Researcher: The starting design is an antibody Fv against a HicB family antitoxin from an Enterobacteriaceae type II toxin-antitoxin system. How does it sit?

Target: MKHLKYKGYLGTVEPDFENNILHGNLAFIRDLVTFEAETLADLEREFKTSVDLYLQSCVEDGKEPDAPFKGVFNVRLDPELGTGKRSH

Starting design: VH: QVQLVQSGAEVKKPGASVKVSCKASGYTFIAYSLNWMRQAPGQGLEWMGWINVHKGKPTYADKFQGRVTFTLDTSISTAYMELSRLRSDDTAVYYCARPRFVMGRGTASDIWGQGTLVTVSS VL: DVVMTQSPLSLPVTLGQPASISCRSSQSLLDSYGNTFLHWYLQKPGQSPQLLIYEVSNRASGVPDRFSGSGSGTDFTLKISRVEAEDVGVYYCMQSTYSPSTFGQGTKLEIK

Modelled complex:
Amino acid sequence: MKHLKYKGYLGTVEPDFENNILHGNLAFIRDLVTFEAETLADLEREFKTSVDLYLQSCVEDGKEPDAPFKGVFNVRLDPELGTGKRSH
Amino acid sequence: QVQLVQSGAEVKKPGASVKVSCKASGYTFIAYSLNWMRQAPGQGLEWMGWINVHKGKPTYADKFQGRVTFTLDTSISTAYMELSRLRSDDTAVYYCARPRFVMGRGTASDIWGQGTLVTVSS
Amino acid sequence: DVVMTQSPLSLPVTLGQPASISCRSSQSLLDSYGNTFLHWYLQKPGQSPQLLIYEVSNRASGVPDRFSGSGSGTDFTLKISRVEAEDVGVYYCMQSTYSPSTFGQGTKLEIK
């Protein structure tokens, strides 16, 4: 499964044929950040914008942003943990 | 504290329009989407659509397409829902809600406005 | 549209006893990335809905651990391990895997 990738975040891609749109969310984090667009090119742009706005809103609101590989930073020598899902 | 405060109850006649406001506070308004739902008396919840606040781009459920309009005034962190050509079966409590996710089509809304009762009667 | 069917629609429960609410979708809510956007809300009398569980099994902030969600595909369950007086209200499941997002009919929980 391929993900969009930007600033350490991964983005899912899902077609919605009934509404003729593409949508996705930031994978492997507890906060749910979504994005959508009508083309793949636009979807990638919306993904990057959603990451930037998520990080900006976390700073402005005093919230620590979720990160998909937080445990990987603490156990960098174990790459199997870096591929993993997050509980919570 | 994060909150959504809606405008007060309204009584309308069939054929009129209503515009419900939803003022956000305590968070970065443009970084989150908003959902609109309604609930007829004694009935369940119905999703009406959502708006991407960053882009100002609404998406409407097919049932409401052509009668509902979602708009924003970002200078006062306020969203609006306008429903036109009102019918008696549009009598409901209308809610705005912020999803857990920061932007895009939200799936789970964790902050809800207090609701706005719109009564449509002749 | 995806139809969400809850059972029971009315649930009288003795205080301190467990409760279970079923939600079934007319089609699978599993997307190609393995996400299932099935959520549970509680609407207490006279209040706005409040989020209990998101994405099948994740408790929202401030929700007691006596609430749990489970399920997959088309069949989902909300459980309350010990019903308290504050749990009275109408419980809704909601899917957002497909547009339009759709709610179940609601399950009214009452203390008998």
């Amino acid at each position: 499964m391929k993900h969009l990738k930007y600033k350490g975040y991964l983005g899912t891609v899902e077609p919605d044929f009934e509404n003729n749109i593409l949508h996705g969310n930031l994978a492997f984090i507890r906060d749910l950040v979504t994005f959508e667009a009508e083309t793949l090119a636009d979807l990638e742009r919306e993904f990057k914008t959603s990451v930037d706005l998520y990080l900006q809103s976390c700073v402005e609101d005093g919230k620590e942003p979720d990160a998909p590989f937080k445990g990987v930073f603490n156990v960098r020598l174990d790459p199997e943990l870096g591929t993993g899902k997050r509980s919570h | 504290q994060v909150q959504l405060v809606q405008s007060g109850a309204e009584v309308k006649k069939p054929g009129a329009s209503v515009k419900v406001s939803c003022k956000a506070s305590g968070y970065t308004f443009i970084a989150y989407s908003l959902n609109w739902m309604r609930q007829a008396p004694g009935q369940g919840l119905e999703w009406m659509g959502w708006i991407n606040v960053h882009k100002g781009k609404p998406t409407y459920a097919d049932k409401f397409q052509g009668r509902v309009t979602f708009t924003l005034d970002t200078s006062i962190s306020t969203a609006y829902m306008e429903l036109s050509r009102l019918r008696s079966d549009d009598t409901a409590v209308y809610y705005c809600a912020r999803p857990r996710f920061v932007m895009g089509r939200g799936t789970a809304s964790d902050i809800w406005g207090q609701g706005t009762l719109v009564t449509v009667s002749s | 549209d995806v139809v969400m069917t809850q059972s029971p629609l009315s649930l009288p429960v003795t205080l301190g006893q467990p409760a279970s609410i079923s939600c079934r979708s007319s089609q699978s809510l599993l997307d190609s990335y393995g996400n299932t956007f099935l959520h549970w809300y509680l609407q207490k009398p006279g209040q706005s809905p409040q989020l209990l569980i998101y994405e099948v099994s994740n408790r929202a902030s401030g929700v007691p651990d006596r609430f749990s969600g489970s399920g997959s595909g088309t069949d989902f369950t909300l459980k309350i391990s010990r019903v308290e007086a504050e749990d009275v209200g109408v419980y809704y499941c909601m899917q957002s895997t497909y547009s339009p997002s759709t709610f179940g009919q609601g399950t009214k929980l009452e203390i008998k």

Modeller: It has no reliable modelled position on the target. All structures and binding effects here are computed, not measured. Numbering is sequential along each chain, and each mutant is compared with its parent, the best design so far.

Researcher: What does heavy-chain G106N do in CDR-H3?

Modeller: Predicted affinity is about the same. Neither version docks convincingly, so no contacts can be assigned.

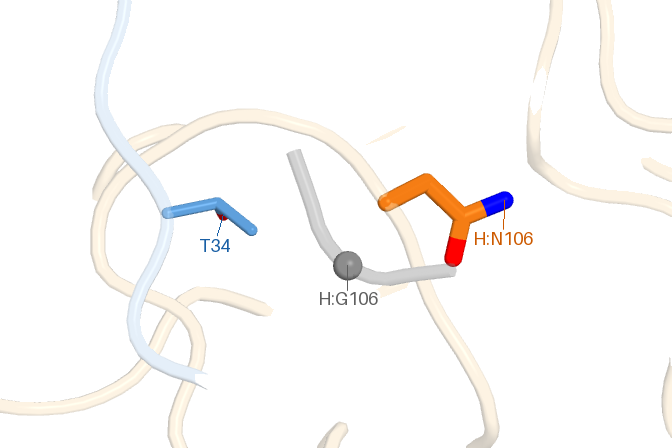
Heavy-chain G106N with target T34, showing the old residue in gray, the new in orange and the target in blue. Throughout, dashed lines are the polar contacts of just the one model drawn; the text goes by what most predictions agree on, which may be fewer bonds.

Researcher: And light-chain Y33K, in CDR-L1?

Modeller: The modelled interaction is essentially unchanged, and placement remains uncertain.

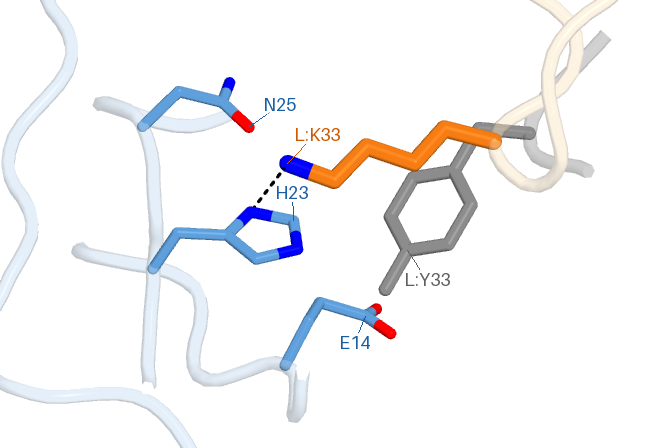
Light-chain Y33K with target E14, H23 and N25, the old binder overlaid on the new pose.

Researcher: Heavy-chain G104I adds a branched side chain to CDR-H3. What follows?

Modeller: There is no appreciable predicted gain or loss, and still no dependable pose.

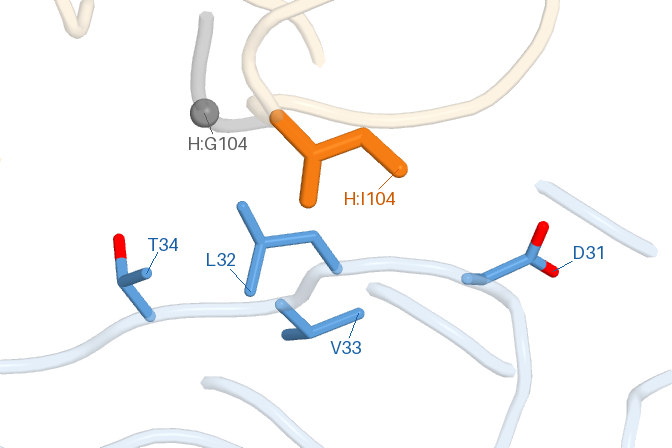
Heavy-chain G104I with target D31 to T34, the old binder overlaid on the new pose.

Researcher: What about heavy-chain F101I, in the same loop?

Modeller: Exchanging these hydrophobic residues leaves predicted affinity level and the pose unresolved.

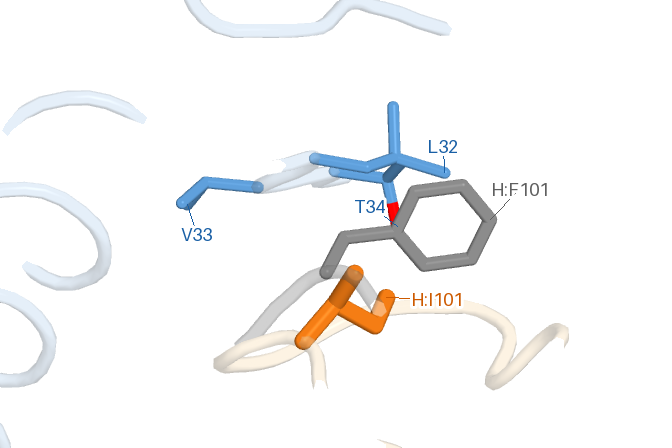
Heavy-chain F101I with target L32, V33 and T34.

Researcher: How about light-chain Y33N?

Modeller: The tyrosine has no assignable contacts. Predicted affinity increases, and this becomes the parent. A pose emerges with light-chain N33 grazing target E14 and N25. A small, neutral amide may fit there better than tyrosine or lysine.

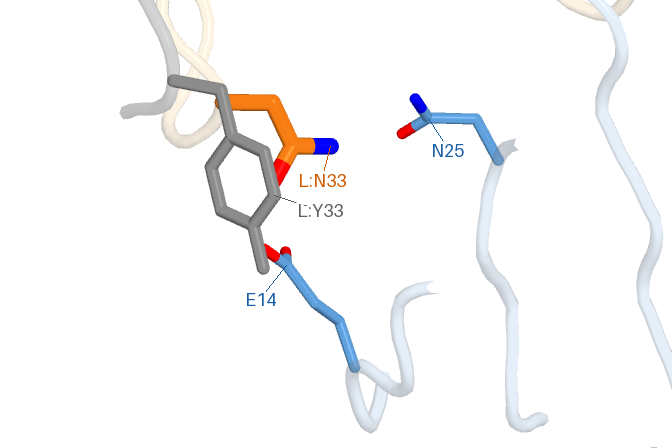
Light-chain Y33N with target E14 and N25, the old binder overlaid on the new pose.

Researcher: What happens with heavy-chain R105Y in CDR-H3?

Modeller: The arginine packs against and hydrogen-bonds to target H23, forms a salt bridge with E36 and makes a backbone hydrogen bond to T34. Predicted affinity decreases. The pose becomes uncertain, suggesting that this parent relies on those contacts.

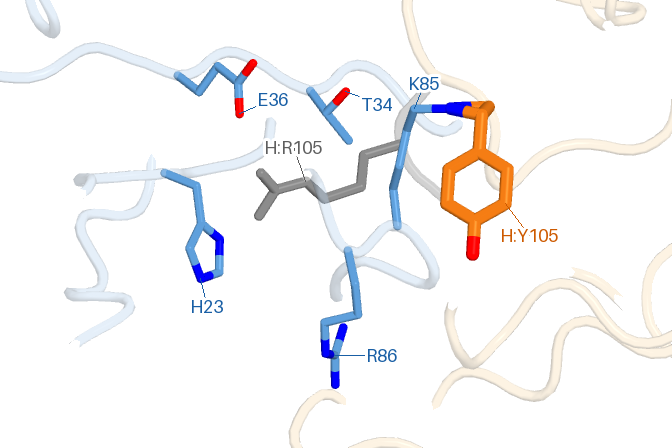
Heavy-chain R105Y with target H23, T34 and E36.

Researcher: And heavy-chain F101G/M103Y?

Modeller: The phenylalanine rests against target D31 and K63. The methionine lies against target E46 and S50, with a backbone hydrogen bond to T34. The pair brings a predicted loss and no settled pose. This mutant alone cannot separate their effects.

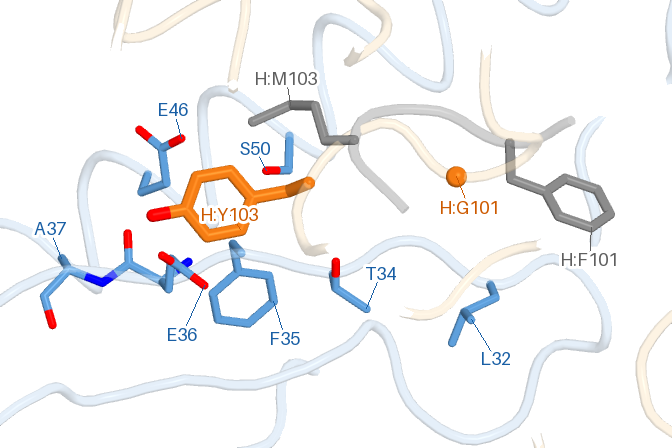
Heavy-chain F101G/M103Y overlaid on the parent's pose, with target L32, T34, E46 and S50.

Researcher: What does heavy-chain Y27V do in CDR-H1?

Modeller: The tyrosine makes no consistent target contact. The modelled interaction gets weaker and placement becomes unreliable, which direct contacts do not explain.

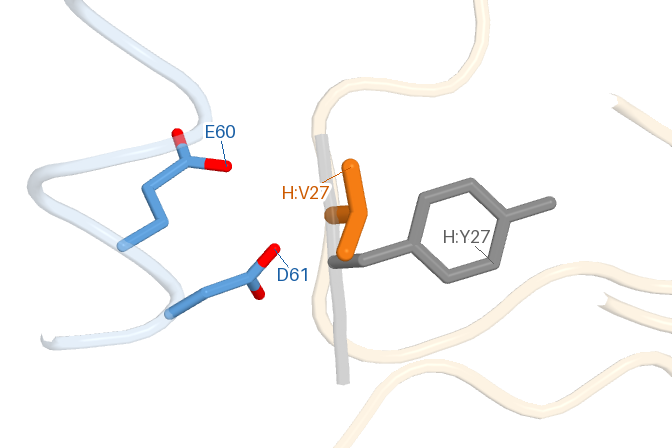
Heavy-chain Y27V with target E60 and D61.

Researcher: How does heavy-chain G104A fare?

Modeller: The glycine only brushes target T34. The predicted loss is large, and the defined pose disappears. Glycine may permit a backbone shape that the docked loop needs; the earlier isoleucine mutant had no established pose to spoil.

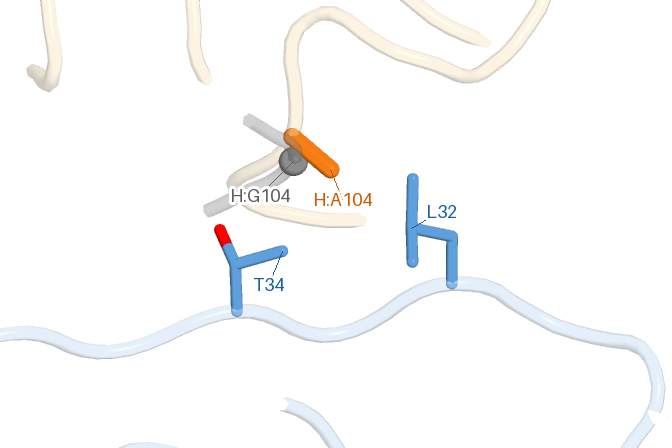
Heavy-chain G104A with target L32 and T34.

Researcher: What about heavy-chain R105N, replacing the arginine that meets target H23, T34 and E36?

Modeller: Predicted affinity decreases, with no clear placement. A short, neutral asparagine probably cannot replace the arginine's packing or salt bridge.

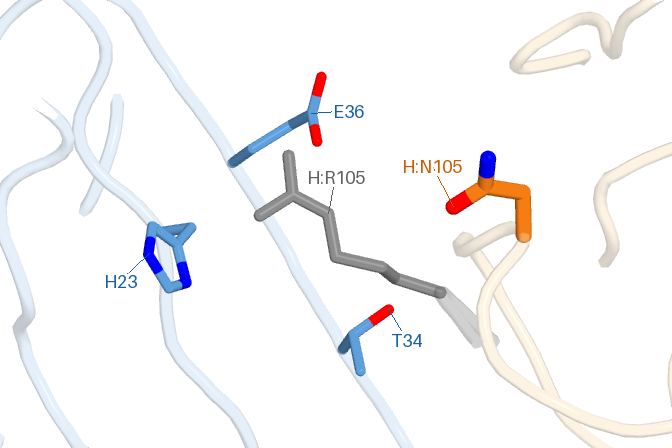
Heavy-chain R105N overlaid on the parent's pose, with target H23, T34 and E36.

Researcher: And heavy-chain A31G, in CDR-H1?

Modeller: The alanine touches L53 on a target helix. The modelled interaction gets weaker and the pose becomes uncertain. Removing the methyl may cost hydrophobic contact and loosen the loop.

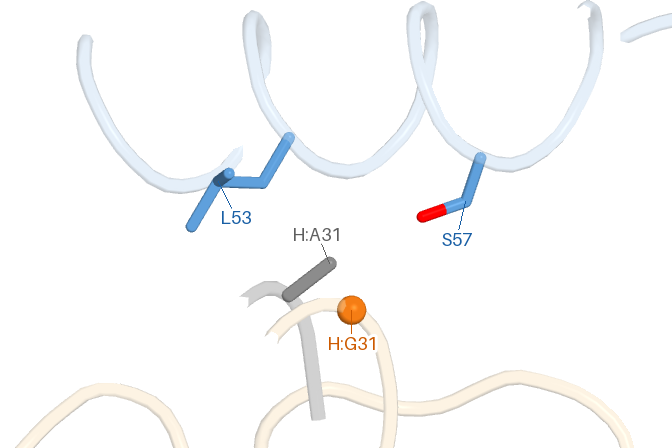
Heavy-chain A31G with target L53 and S57.

Researcher: Heavy-chain N52Y/G104N alters both CDR-H2 and CDR-H3. What results?

Modeller: The original asparagine hydrogen-bonds to target E46, while the glycine skims T34. There is a predicted loss. The tyrosine bonds to target T34's backbone, and the new asparagine touches L32. Elsewhere, salt bridges rearrange, heavy-chain R105 loses its backbone bond to target T34, and light-chain S32 loses its bond to target E14. The new contacts apparently fail to compensate, though neither mutation is isolated.

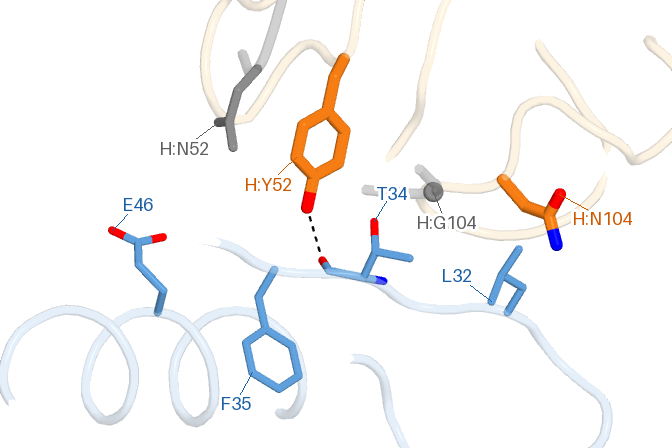
Heavy-chain N52Y/G104N with target L32, T34, F35 and E46.

Researcher: What about heavy-chain F101G alone, removing the ring beside target D31 and K63?

Modeller: Predicted affinity increases greatly, making this the parent. The glycine scarcely reaches target L32. Heavy-chain T28 now packs against target Q56, S57 and E60, while heavy-chain Y32 releases target S57 and D61, and light-chain F37 leaves target L32. Removing bulk, which isoleucine retained, may let the antibody settle differently. The comparison also implicates heavy-chain M103Y in the earlier pair's predicted loss.

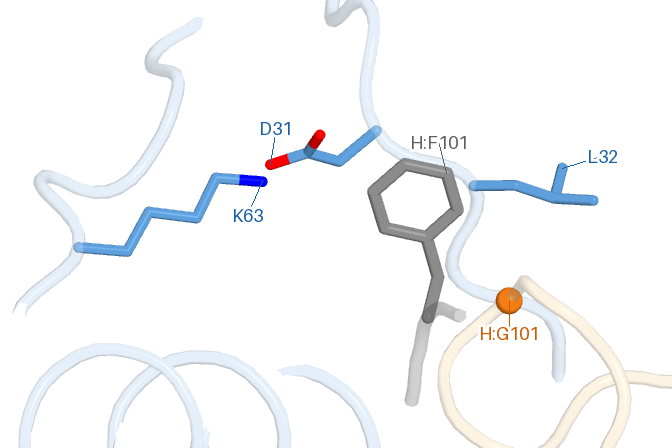
Heavy-chain F101G with target D31, L32 and K63.

Researcher: How does light-chain N33I compare?

Modeller: The asparagine now lies against target E14. Predicted affinity decreases. Isoleucine touches the same residue, so contacts alone do not explain it, but this polar patch may prefer an amide to a hydrocarbon.

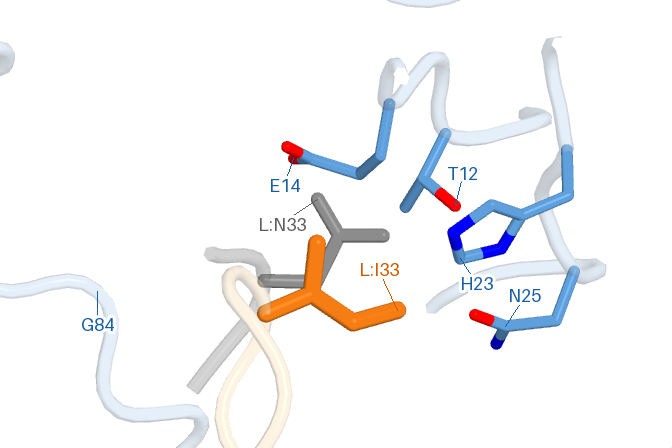
Light-chain N33I with target E14, H23 and N25.

Researcher: And heavy-chain N52Q/R105Y?

Modeller: In this parent, the asparagine has no persistent contact, while the arginine forms salt bridges with target D16 and E36 and packs against E36. The modelled interaction gets stronger, and both mutations are carried forward.

The glutamine hydrogen-bonds to target E36. The tyrosine hydrogen-bonds to target D16, packs across I21, H23 and E36, and makes a backbone bond to T34. Heavy-chain V102 gains a backbone bond to target T34, although heavy-chain W50 loses contact with target E36. The ring plausibly suits these strands while glutamine supplies the glutamate's polar partner. Since R105Y alone gave a predicted loss earlier, its effect may depend on N52Q, F101G or both.

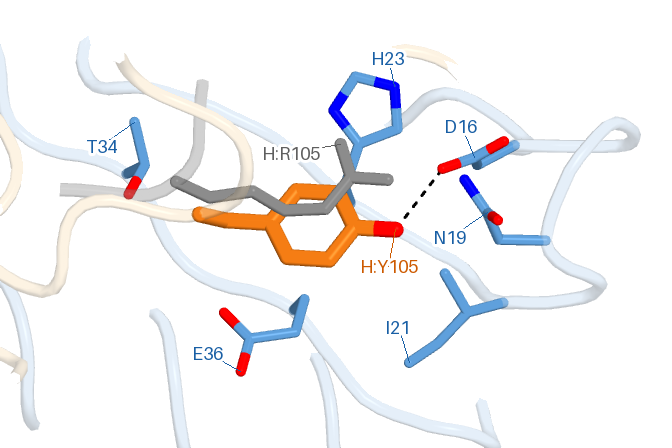
Heavy-chain R105Y with target D16, I21, H23, T34 and E36.

Researcher: What does heavy-chain K55R do in CDR-H2?

Modeller: The lysine packs against target E46 and forms a salt bridge with it. Predicted affinity decreases sharply. Arginine keeps both contacts, but heavy-chain V102 loses a backbone bond to target T34, and heavy-chain Y105 leaves target I21. The bulkier charged group may shift CDR-H3 indirectly, outweighing relief of a like-charge approach between light-chain D31 and target E18.

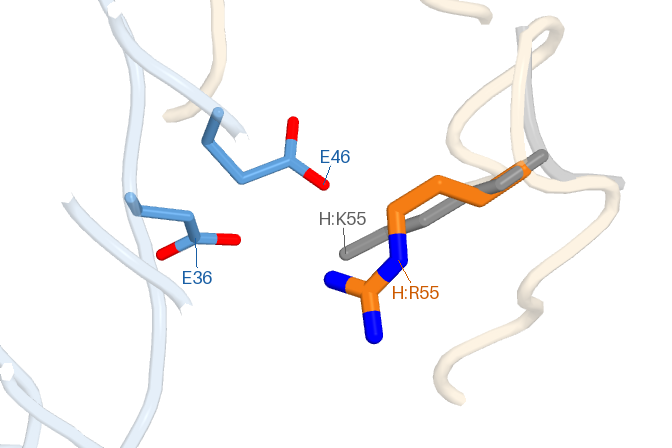
Heavy-chain K55R with target E36 and E46.

Researcher: What about M103Y/Y98E, in heavy-chain CDR-H3 and light-chain CDR-L3 respectively?

Modeller: The methionine nestles against target F35 and S50, and the light-chain tyrosine against E18. A large predicted loss follows. In an altered pose, heavy-chain Y103 meets target D31, Y54 and K63, while light-chain E98 has no stable partner. The ring may fit methionine's site poorly, and target E18 may repel the glutamate, but their shares are unknown.

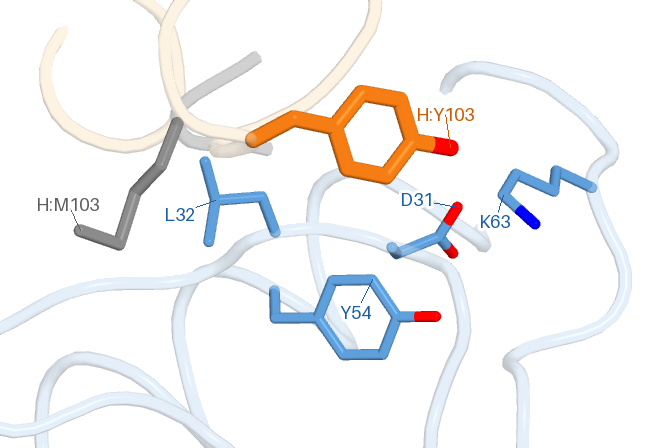
Heavy-chain M103Y with target D31, Y54 and K63, the old binder overlaid on the new pose.

Researcher: And heavy-chain V102I/M103E?

Modeller: The valine pairs its backbone with target L32 and T34 and touches V33 and Y54; the methionine contacts target F35 and S50. The modelled interaction gets much weaker. The pose changes, with isoleucine against target V33 and L53, and glutamate against L32 and V33, hydrogen-bonding to T34. Extra bulk or charge on this largely hydrophobic patch could be responsible.

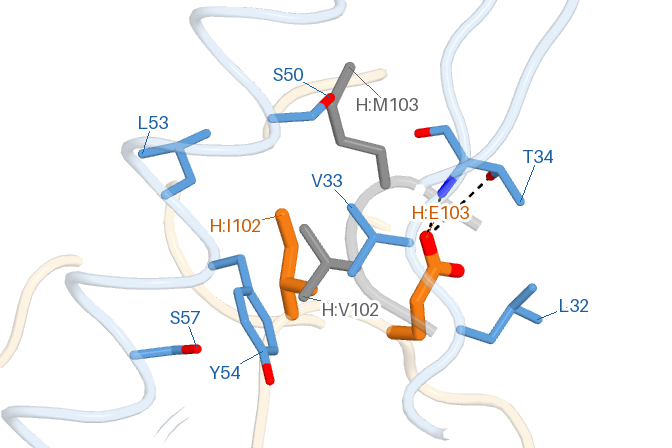
Heavy-chain V102I/M103E with target L32, V33, T34 and L53.

Researcher: Which design ranks highest overall?

Modeller: The one combining light-chain Y33N with heavy-chain N52Q/F101G/R105Y. It shows a large predicted gain over the start and a confidently modelled interface.

Final design: VH: QVQLVQSGAEVKKPGASVKVSCKASGYTFIAYSLNWMRQAPGQGLEWMGWIQVHKGKPTYADKFQGRVTFTLDTSISTAYMELSRLRSDDTAVYYCARPRGVMGYGTASDIWGQGTLVTVSS VL: DVVMTQSPLSLPVTLGQPASISCRSSQSLLDSNGNTFLHWYLQKPGQSPQLLIYEVSNRASGVPDRFSGSGSGTDFTLKISRVEAEDVGVYYCMQSTYSPSTFGQGTKLEIK

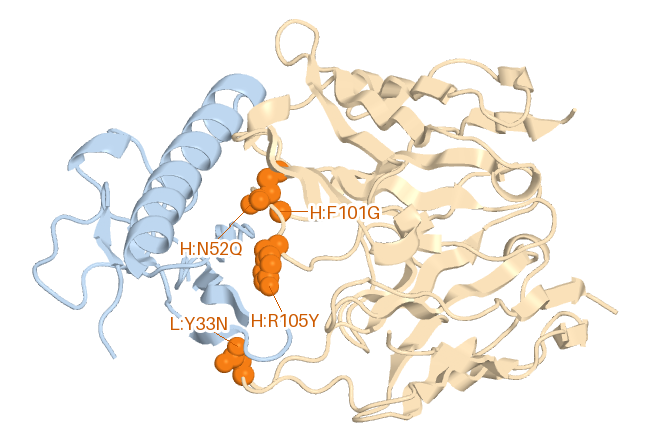
The final complex, with the target pale blue, the binder pale orange and side chains differing from the start as orange spheres.

Researcher: What does this target want from a binder?

Modeller: The predictions favor a CDR-H3 that hydrogen-bonds through its backbone to target L32 and T34. Heavy-chain V102 and M103 supply hydrophobic packing, with glycines at 101 and 104 probably providing room and flexibility. In that setting, aromatic heavy-chain Y105 covers target I21 and H23, while polar heavy-chain Q52 bonds to target E36.

Around this core, heavy-chain I30, A31 and H54 meet target L53, heavy-chain T28 bonds to target E60, and heavy-chain K55 and K57 pair with target E46 and E38. Light-chain 33 favors a small amide, which in the final model bonds to target H23 and the P15 backbone. Light-chain S32, T97 and S99 hydrogen-bond to the target's E18–N19 loop.

The predictions disfavor enlarging heavy-chain G104, trimming heavy-chain Y27 or A31, tyrosine at heavy-chain 103, and isoleucine at light-chain 33. Added glutamates at heavy-chain 103 and light-chain 98 are suspect, though seen only in pairs. Heavy-chain 55 favors lysine over arginine, so preserving a salt bridge is not enough if neighboring contacts slip.